# Fitting a Helical Minibinder to a Hydrophobic Ridge and Its Arginine Rim

An arginine projects from a helix of the target, just where a ridge of hydrophobic side chains gives way to a positively charged rim. The target is a polyketide cyclase/dehydrase/lipid transport protein from Actinomycetospora, or possibly one domain of it. All structures and binding effects described here are inferred by computation, and none is measured.

Target sequence: MVTVVNRLDVDAAPETVFDHVADLRTEAVWNPACRRVDLLGREPLGVGSRFRGTWHGMGTADAEILAFDRPWYWRTRLRFRGVDVDIVGEVTDRERGCHLTLTLELGARGVARPLLPPAGVVLRAAGRRNMRRLAEMLTMPGV

Starting binder sequence: SDAVDFLLAMKDEAISVIEDDRENGGSTDAEEKTLERVIKYFYAAAKVLQKMQDDDDRRSGRHN

Here is the predicted structure of the unmutated complex.
């Protein structure tokens, strides 16, 4: 299993950060590899909410929220063919704003397993790009 | 070939990161060089794995 951790200080309320980032549909806004995410069901979001989305090169994934403790913690599992990705979000209070920790946990089966460590190099670099874009989204006027 | 698809996806993502970093100044020369090596690694690994799966499918009679 490969783990990629990104952190961001955000000058916004924990609820604002949680509501945007835990909603997988917003990933298409800040992650250029994400083409589209649809919600399969009705709001409000919570444990058992499902999504279907497409990531460039990776194809389509089904996703399900496995944990949802607004505004502090969520876990969503994305199931690509041969690879599972858990997105784990943690929000903690700061004196002004909050701190976001966004963790990717990747697992692969079969012959792809030994290839995950080099993938971590790419995913860490992509994570830095994505945190810059996420910060821009969360600090824009009207957020 | 889920593994092959994964390797090619990682190669493409690394290319995209290099391009974004060049436009936005987000990486050092050393980081970019590392990503370029990883691109070559993933592409080469995907080709080898595809050949192994093709050979195995012919022996077993399976098709993907």
């Amino acid at each position: 299993m490969v783990t990629v951790v990104n952190r961001l200080d955000v000058d916004a309320a924990p609820e604002t950060v949680f509501d945007h980032v835990a909603d997988l549909r917003t990933e298409a806004v800040w992650n250029p590899a994400c083409r589209r995410v649809d919600l399969l069901g009705r709001e409000p979001l919570g444990v058992g909410s499902r999504f279907r989305g497409t990531w460039h090169g990776m194809g389509t994934a089904d996703a399900e929220i496995l944990a949802f403790d607004r505004p502090w913690y969520w876990r969503t599992r994305l199931r690509f063919r041969g690879v599972d990705v858990d997105i784990v979000g943690e929000v903690t209070d700061r004196e002004r704003g909050c701190h976001l920790t966004l963790t990717l946990e990747l697992g692969a089966r079969g012959v792809a397993r030994p290839l995950l460590p080099p993938a971590g190099v790419v995913l860490r670099a992509a994570g830095r790009r994505n945190m810059r874009r996420l910060a821009e989204m969360l600090t824009m006027p009207g957020v | 070939s889920d593994a092959v698809d994964f390797l090619l996806a990682m190669k493409d993502e690394a290319i995209s990161v290099i391009e974004d970093d060049r436009e936005n100044g987000g990486s050092t020369d050393a980081e970019e060089k590392t990503l370029e090596r990883v691109i070559k690694y993933f592409y080469a690994a995907a080709k080898v794995l595809q050949k192994m799966q093709d050979d195995d499918d012919r022996r077993s009679g399976r098709h993907n």

That arginine is R129, joined on the target's rim by R128, R132 and R133. The ridge runs from L115 to A126, beside a patch formed by M58, R81 and V83. The 64-residue binder lays helix 1 across all three regions and helix 2 along the ridge. Each mutant is made from, and compared with, the best design so far, called the incumbent. Only mutations that bring a predicted gain are carried forward.

## The rim and the ridge

The first mutant combines D20G and N24Q in helix 1, and computed binding goes down. Binder D20 rests against target R129 and forms salt bridges with R132 and R133, all of which glycine gives up. Binder Q24 only grazes R133, whereas N24 lies against R132. Lost charge pairing is a plausible cause, although the two mutations are not separated.

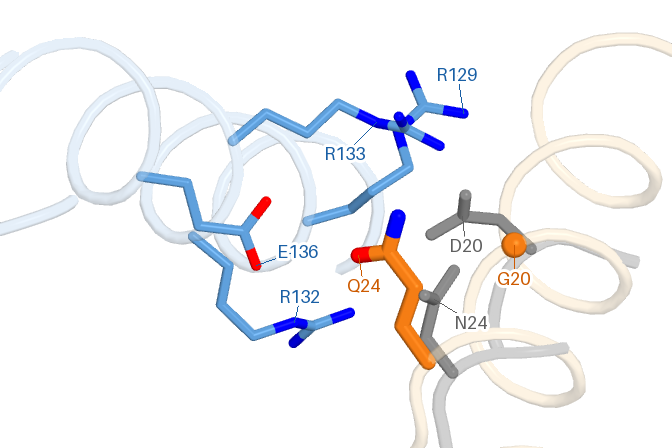
D20G and N24Q beside target R129, R132, R133 and E136, with old side chains in gray, new ones in orange and target residues in blue. Dashes in these pictures mark polar contacts in a single prediction; some don't hold up in repeat predictions, and the text doesn't count them.

F42M with L49F, both in helix 2, leaves computed binding about the same. Methionine covers target P118, A119 and V122 as phenylalanine does, suggesting that a flexible hydrophobic chain can stand in for the ring. Binder F49 adds contact with target V111 and L115, without net benefit to the pair.

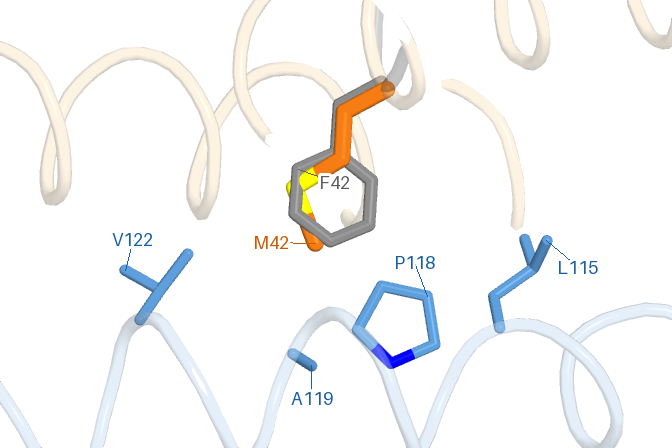
F42M with target L115, P118, A119 and V122.

Also in helix 2, T34L and L35I give a predicted loss. Binder L34 meets target V121 more fully than threonine does, but I35 only brushes V121 and A125, where L35 sits firmly against A125. Isoleucine branches closer to the backbone and may reach the ridge less well.

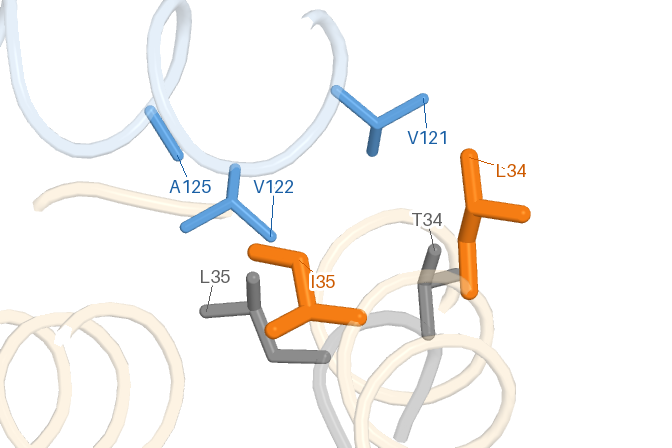
T34L and L35I facing target V121, V122 and A125.

D12Q, in helix 1, makes no appreciable difference to predicted binding. The aspartate has only a glancing contact with target H56 and the glutamine has no consistent partner, so little appears to be at stake.

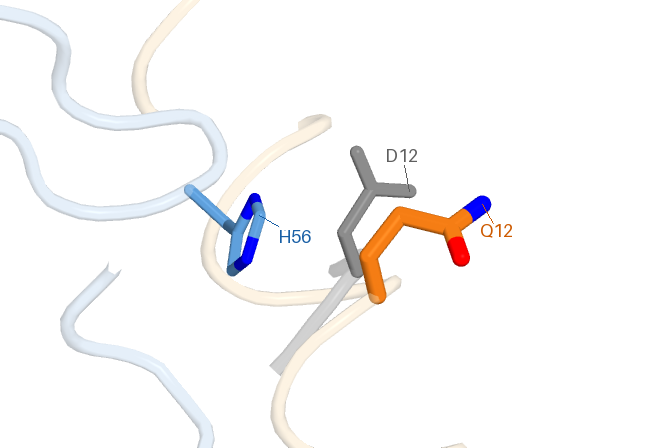
D12Q near target H56.

Pairing E13Y in helix 1 with F42R in helix 2 produces a large predicted loss. In the incumbent, E13 lies across target V122 and A126 and pairs with R129, while F42 covers the ridge. The mutant cannot be placed reliably, so its contacts are unknown. Removing a salt bridge and putting a charge over nonpolar surface could each be costly.

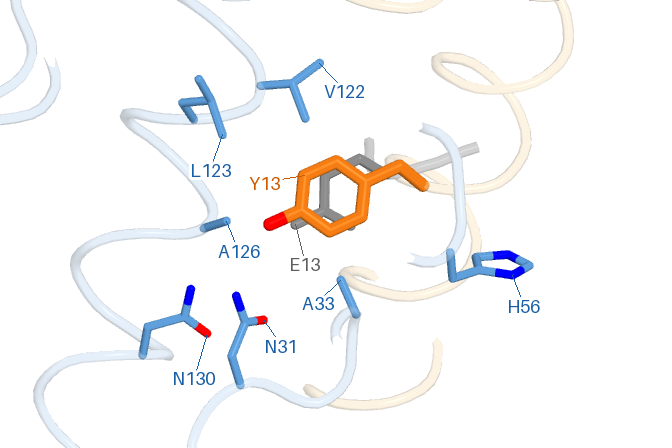
E13Y amid target A33, H56, V122, L123 and A126.

With V38L and Y41F in helix 2, computed binding goes up sharply. Binder V38 reaches only target V121, whereas the longer leucine spans V121 and V122. F41 keeps the tyrosine's contact with target P118 but not L115. Nearby, binder L35 gains V122 and F42 loses A119. Fuller coverage of the ridge may explain the gain, but the credit belongs to the pair, and both mutations enter the incumbent.

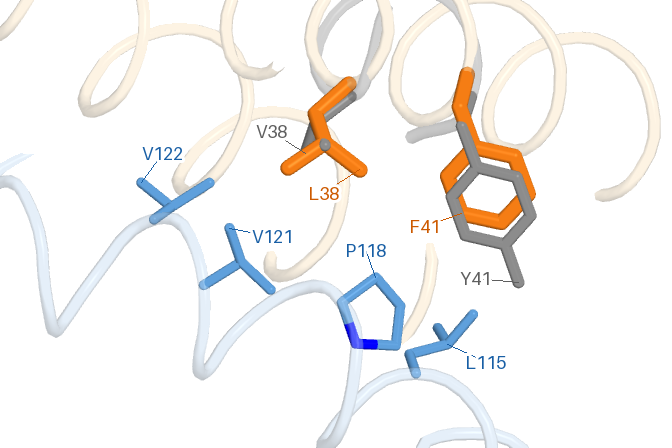
V38L and Y41F against target L115, P118, V121 and V122.

## The methionine patch and the charged edges

A9L in helix 1 and F42E in helix 2 send computed binding far down. Binder A9 fits against target G57 and M58; leucine retains only M58, and binder F6 loses M58 and L116. E42 abandons target P118 and V122, as might be expected of a carboxylate facing nonpolar surface. New contacts from binder A3, E31 and T34 do not compensate.

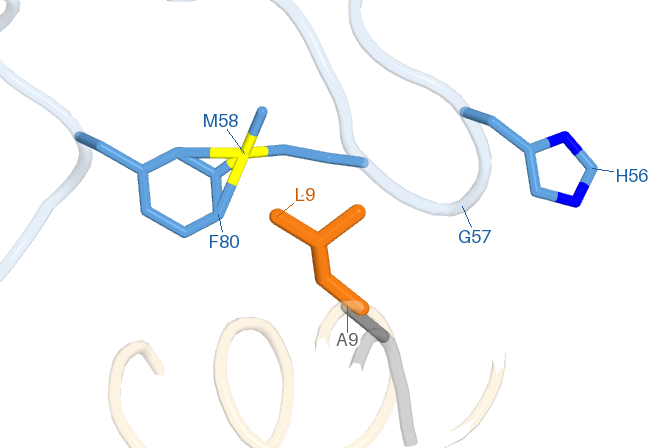
A9L beside target H56, G57, M58 and F80.

A9V and N24W, both in helix 1, bring a predicted loss. Valine touches target M58 and F80, while tryptophan trades target R132 for E136, and binder E31 loses its salt bridge to R128. Binder F6 again parts from M58, hinting that a larger residue at position 9 crowds its neighbor.

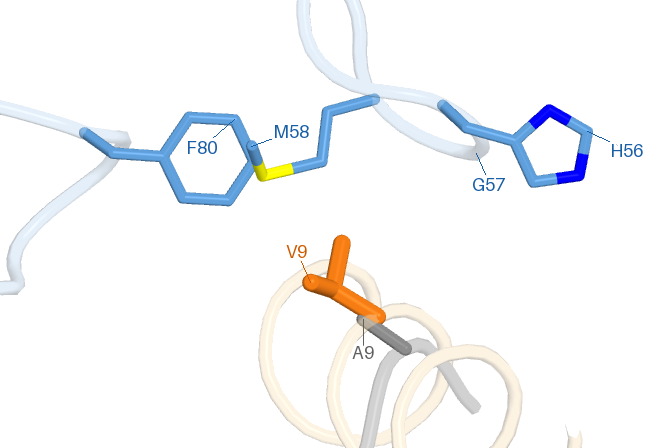
A9V with target H56, G57, M58 and F80.

The single mutation E31W, in helix 2, lowers computed binding. Tryptophan spreads over target V121, A125 and R128, and binder F42 regains A119, but the glutamate's salt bridge to R128 is gone. Here a complementary charge seems to be worth more than added contact surface.

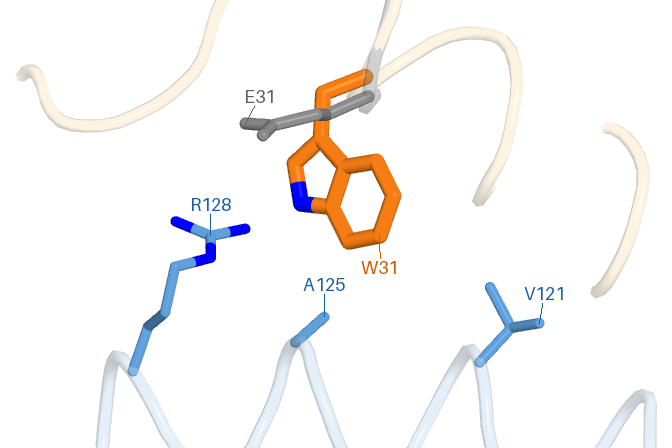
E31W facing target V121, A125 and R128.

For F6D with D20I, both in helix 1, the predicted loss is large. The incumbent's F6 nestles among target M58, V83, L115, L116 and A119, and its D20 pairs with R132. The mutant's placement is too uncertain to assign contacts. Both mutations look mismatched, since one offers charge to a hydrophobic pocket and the other offers hydrocarbon to the arginines.

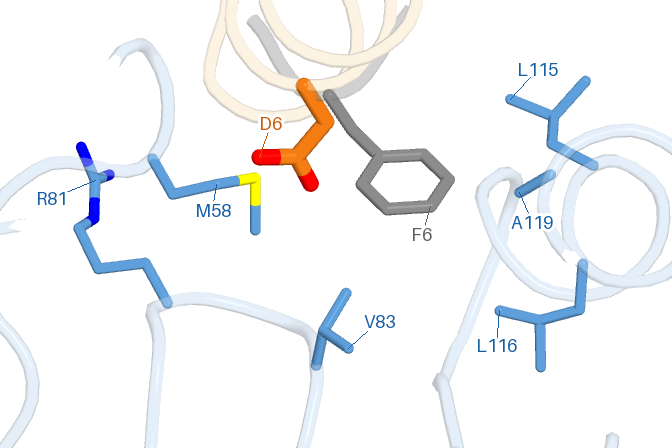
F6D, overlaid on the incumbent's pose, among target M58, R81, V83, L115, L116 and A119.

Computed binding holds steady with D2P, at the start of helix 1. Proline stays against target R81 without the aspartate's salt bridge, and binder F41 picks up L115. This peripheral charge pair appears dispensable, and proline is generally tolerated in a helix's first turn. The incumbent keeps D2.

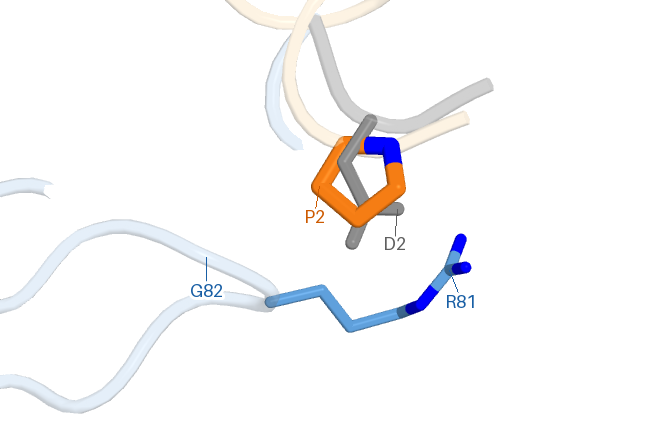
D2P beside target R81 and G82.

S27L, in the loop between the binder's helices, yields a predicted gain and joins the incumbent. Serine has no lasting contact with the target, and leucine only skims A125 and R128. Such light contact does not readily explain the improvement.

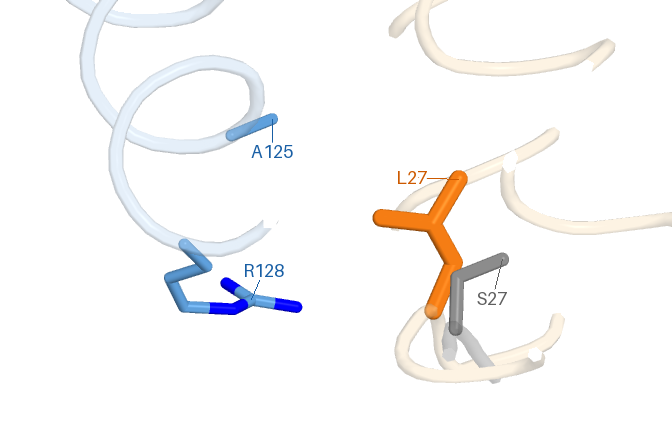
S27L near target A125 and R128.

## The hydrophobic center and its flanks

When A9L is combined with M10E in helix 1, computed binding drops steeply. Binder M10 lies against target A119 and L123; glutamate keeps only A119 and probably pays to shed water there. L9 again lacks the G57 contact, binder F6 again loses M58, and binder D12 loses a hydrogen bond it has acquired with target H56. Either mutation could contribute.

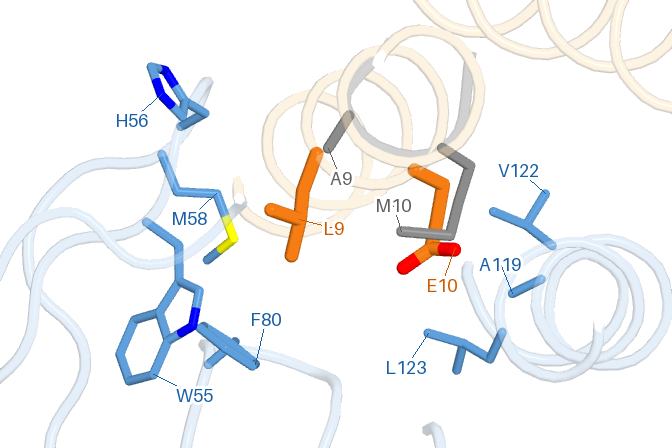
A9L and M10E among target H56, M58, F80, A119 and L123.

D2F in helix 1 and E31D in helix 2 leave predicted binding essentially unchanged. Phenylalanine reaches target M58, R81, G82, V83 and A112, while binder D5 takes over the salt bridge to R81. The shorter D31 still pairs with target R128. Once more, a broader footprint does not guarantee a gain.

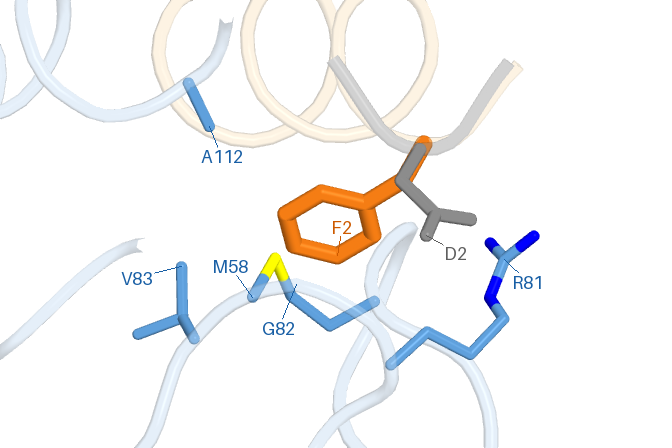
D2F against target M58, R81, G82, V83 and A112.

With D20E in helix 1 and E31Q in helix 2, computed binding goes down. Binder E20 bridges to both target R132 and R133, although N24 loses its hold on R132. Neutral Q31 scarcely reaches R128. As with E31W, the missing R128 salt bridge is a likely cause.

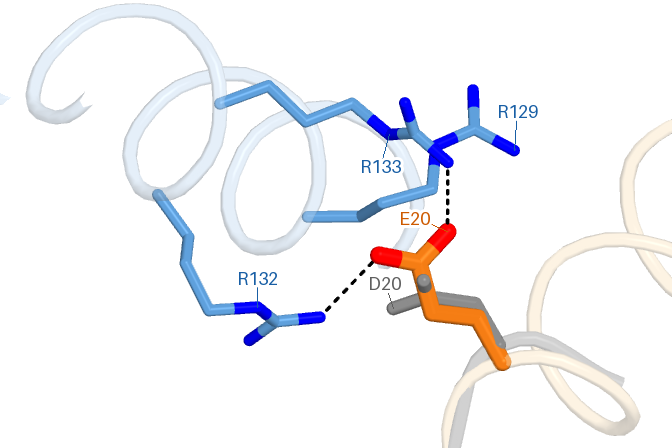
D20E with target R129, R132 and R133.

S16W and D20W, a turn apart in helix 1, result in a predicted loss. W16 exchanges a hydrogen bond to target R129 for contact with P32, A33 and H56. W20 leans on target R129 and R133 but cannot form the salt bridge to R132, and binder D12 loses H56. The added bulk, even with new backbone hydrogen bonds from binder N24 and G25 to R132, apparently cannot replace these polar interactions.

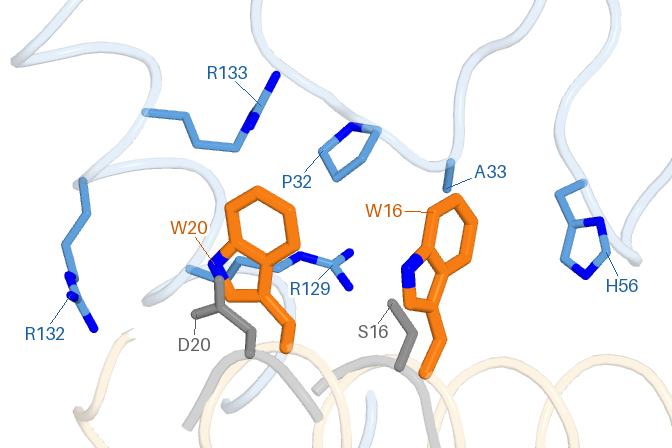
S16W and D20W beside target P32, A33, H56, R129, R132 and R133.

E13D in helix 1 and L38E in helix 2 cause a large predicted loss. D13 preserves the salt bridge to target R129 but no longer covers V122 and A126. E38 still touches target V121, now bringing a charge to the ridge. Binder F6, A9 and D12 also shed contacts. Both mutations plausibly weaken the hydrophobic center.

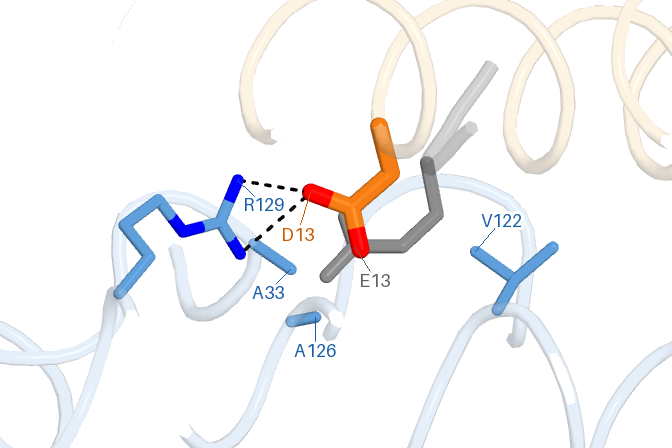
E13D near target A33, V122, A126 and R129.

N24S in helix 1 with L38S in helix 2 takes computed binding far down. S24 forms a hydrogen bond with target R132, but S38 hardly reaches V121 and V122. Contacts gained by binder A3, D20 and F42 do not rescue the mutant. Losing the leucine is the likelier cause, consistent with the other mutants at position 38.

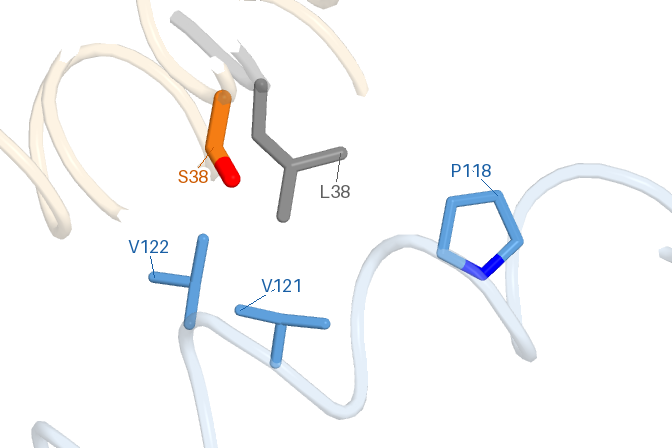
L38S facing target P118, V121 and V122.

Combining D2P and L7A in helix 1 gives a predicted gain, and both pass into the incumbent. P2 touches target R81 without a salt bridge, and A7 largely withdraws from L115. Meanwhile binder A3 settles against target V111 and A112, and L38 regains V122. Since D2P alone is neutral in an earlier incumbent, L7A or the combination is probably responsible, perhaps by letting the helix seat more closely.

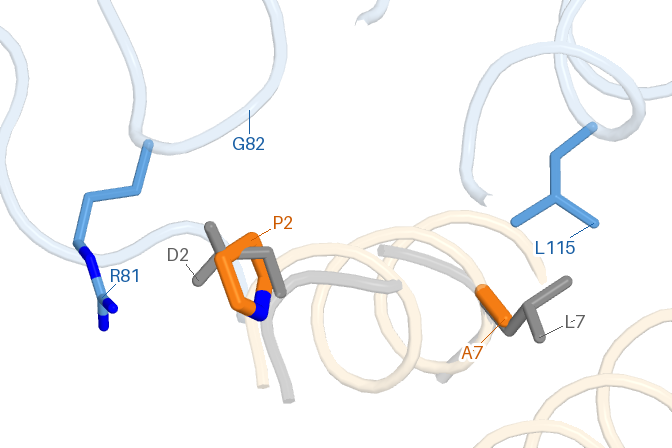
D2P and L7A with target R81, G82 and L115.

## The whole interface

The best design overall carries D2P, L7A, S27L, V38L and Y41F. Its computed binding is far above that of the starting design, and its interface is predicted with confidence.

Final binder sequence: SPAVDFALAMKDEAISVIEDDRENGGLTDAEEKTLERLIKFFYAAAKVLQKMQDDDDRRSGRHN

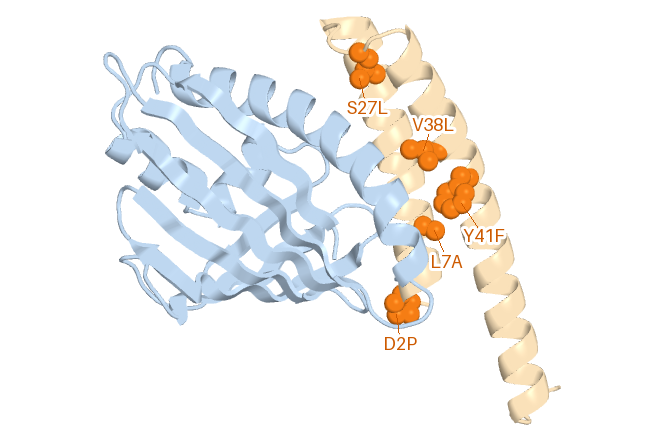
The final complex, with the target in pale blue, the binder in pale orange and side chains that differ from the start as orange spheres.

The predictions favor a hydrophobic center edged with acidic residues. Binder F6 fills the pocket between target M58 and the ridge, while M10, L35, L38, F41 and F42 cover the ridge itself. Leucine is favored at 35 and 38, and position 42 appears to accept phenylalanine or methionine. Along the rim, binder E13, D20 and E31 supply carboxylates to target R129, R132 and R128, respectively. Glutamate's length seems useful at 13, whereas either acid appears to serve at 31. Alanine is favored at binder positions 7 and 9 and leucine at 27, while position 2 tolerates varied chemistry.

Because most mutations come in pairs, many of these preferences remain inferences. The predictions argue against charge at binder positions 6, 10, 38 and 42, a small polar residue at 38, extra bulk at 9, and trading the rim's salt bridges for larger side chains that merely touch more of the target.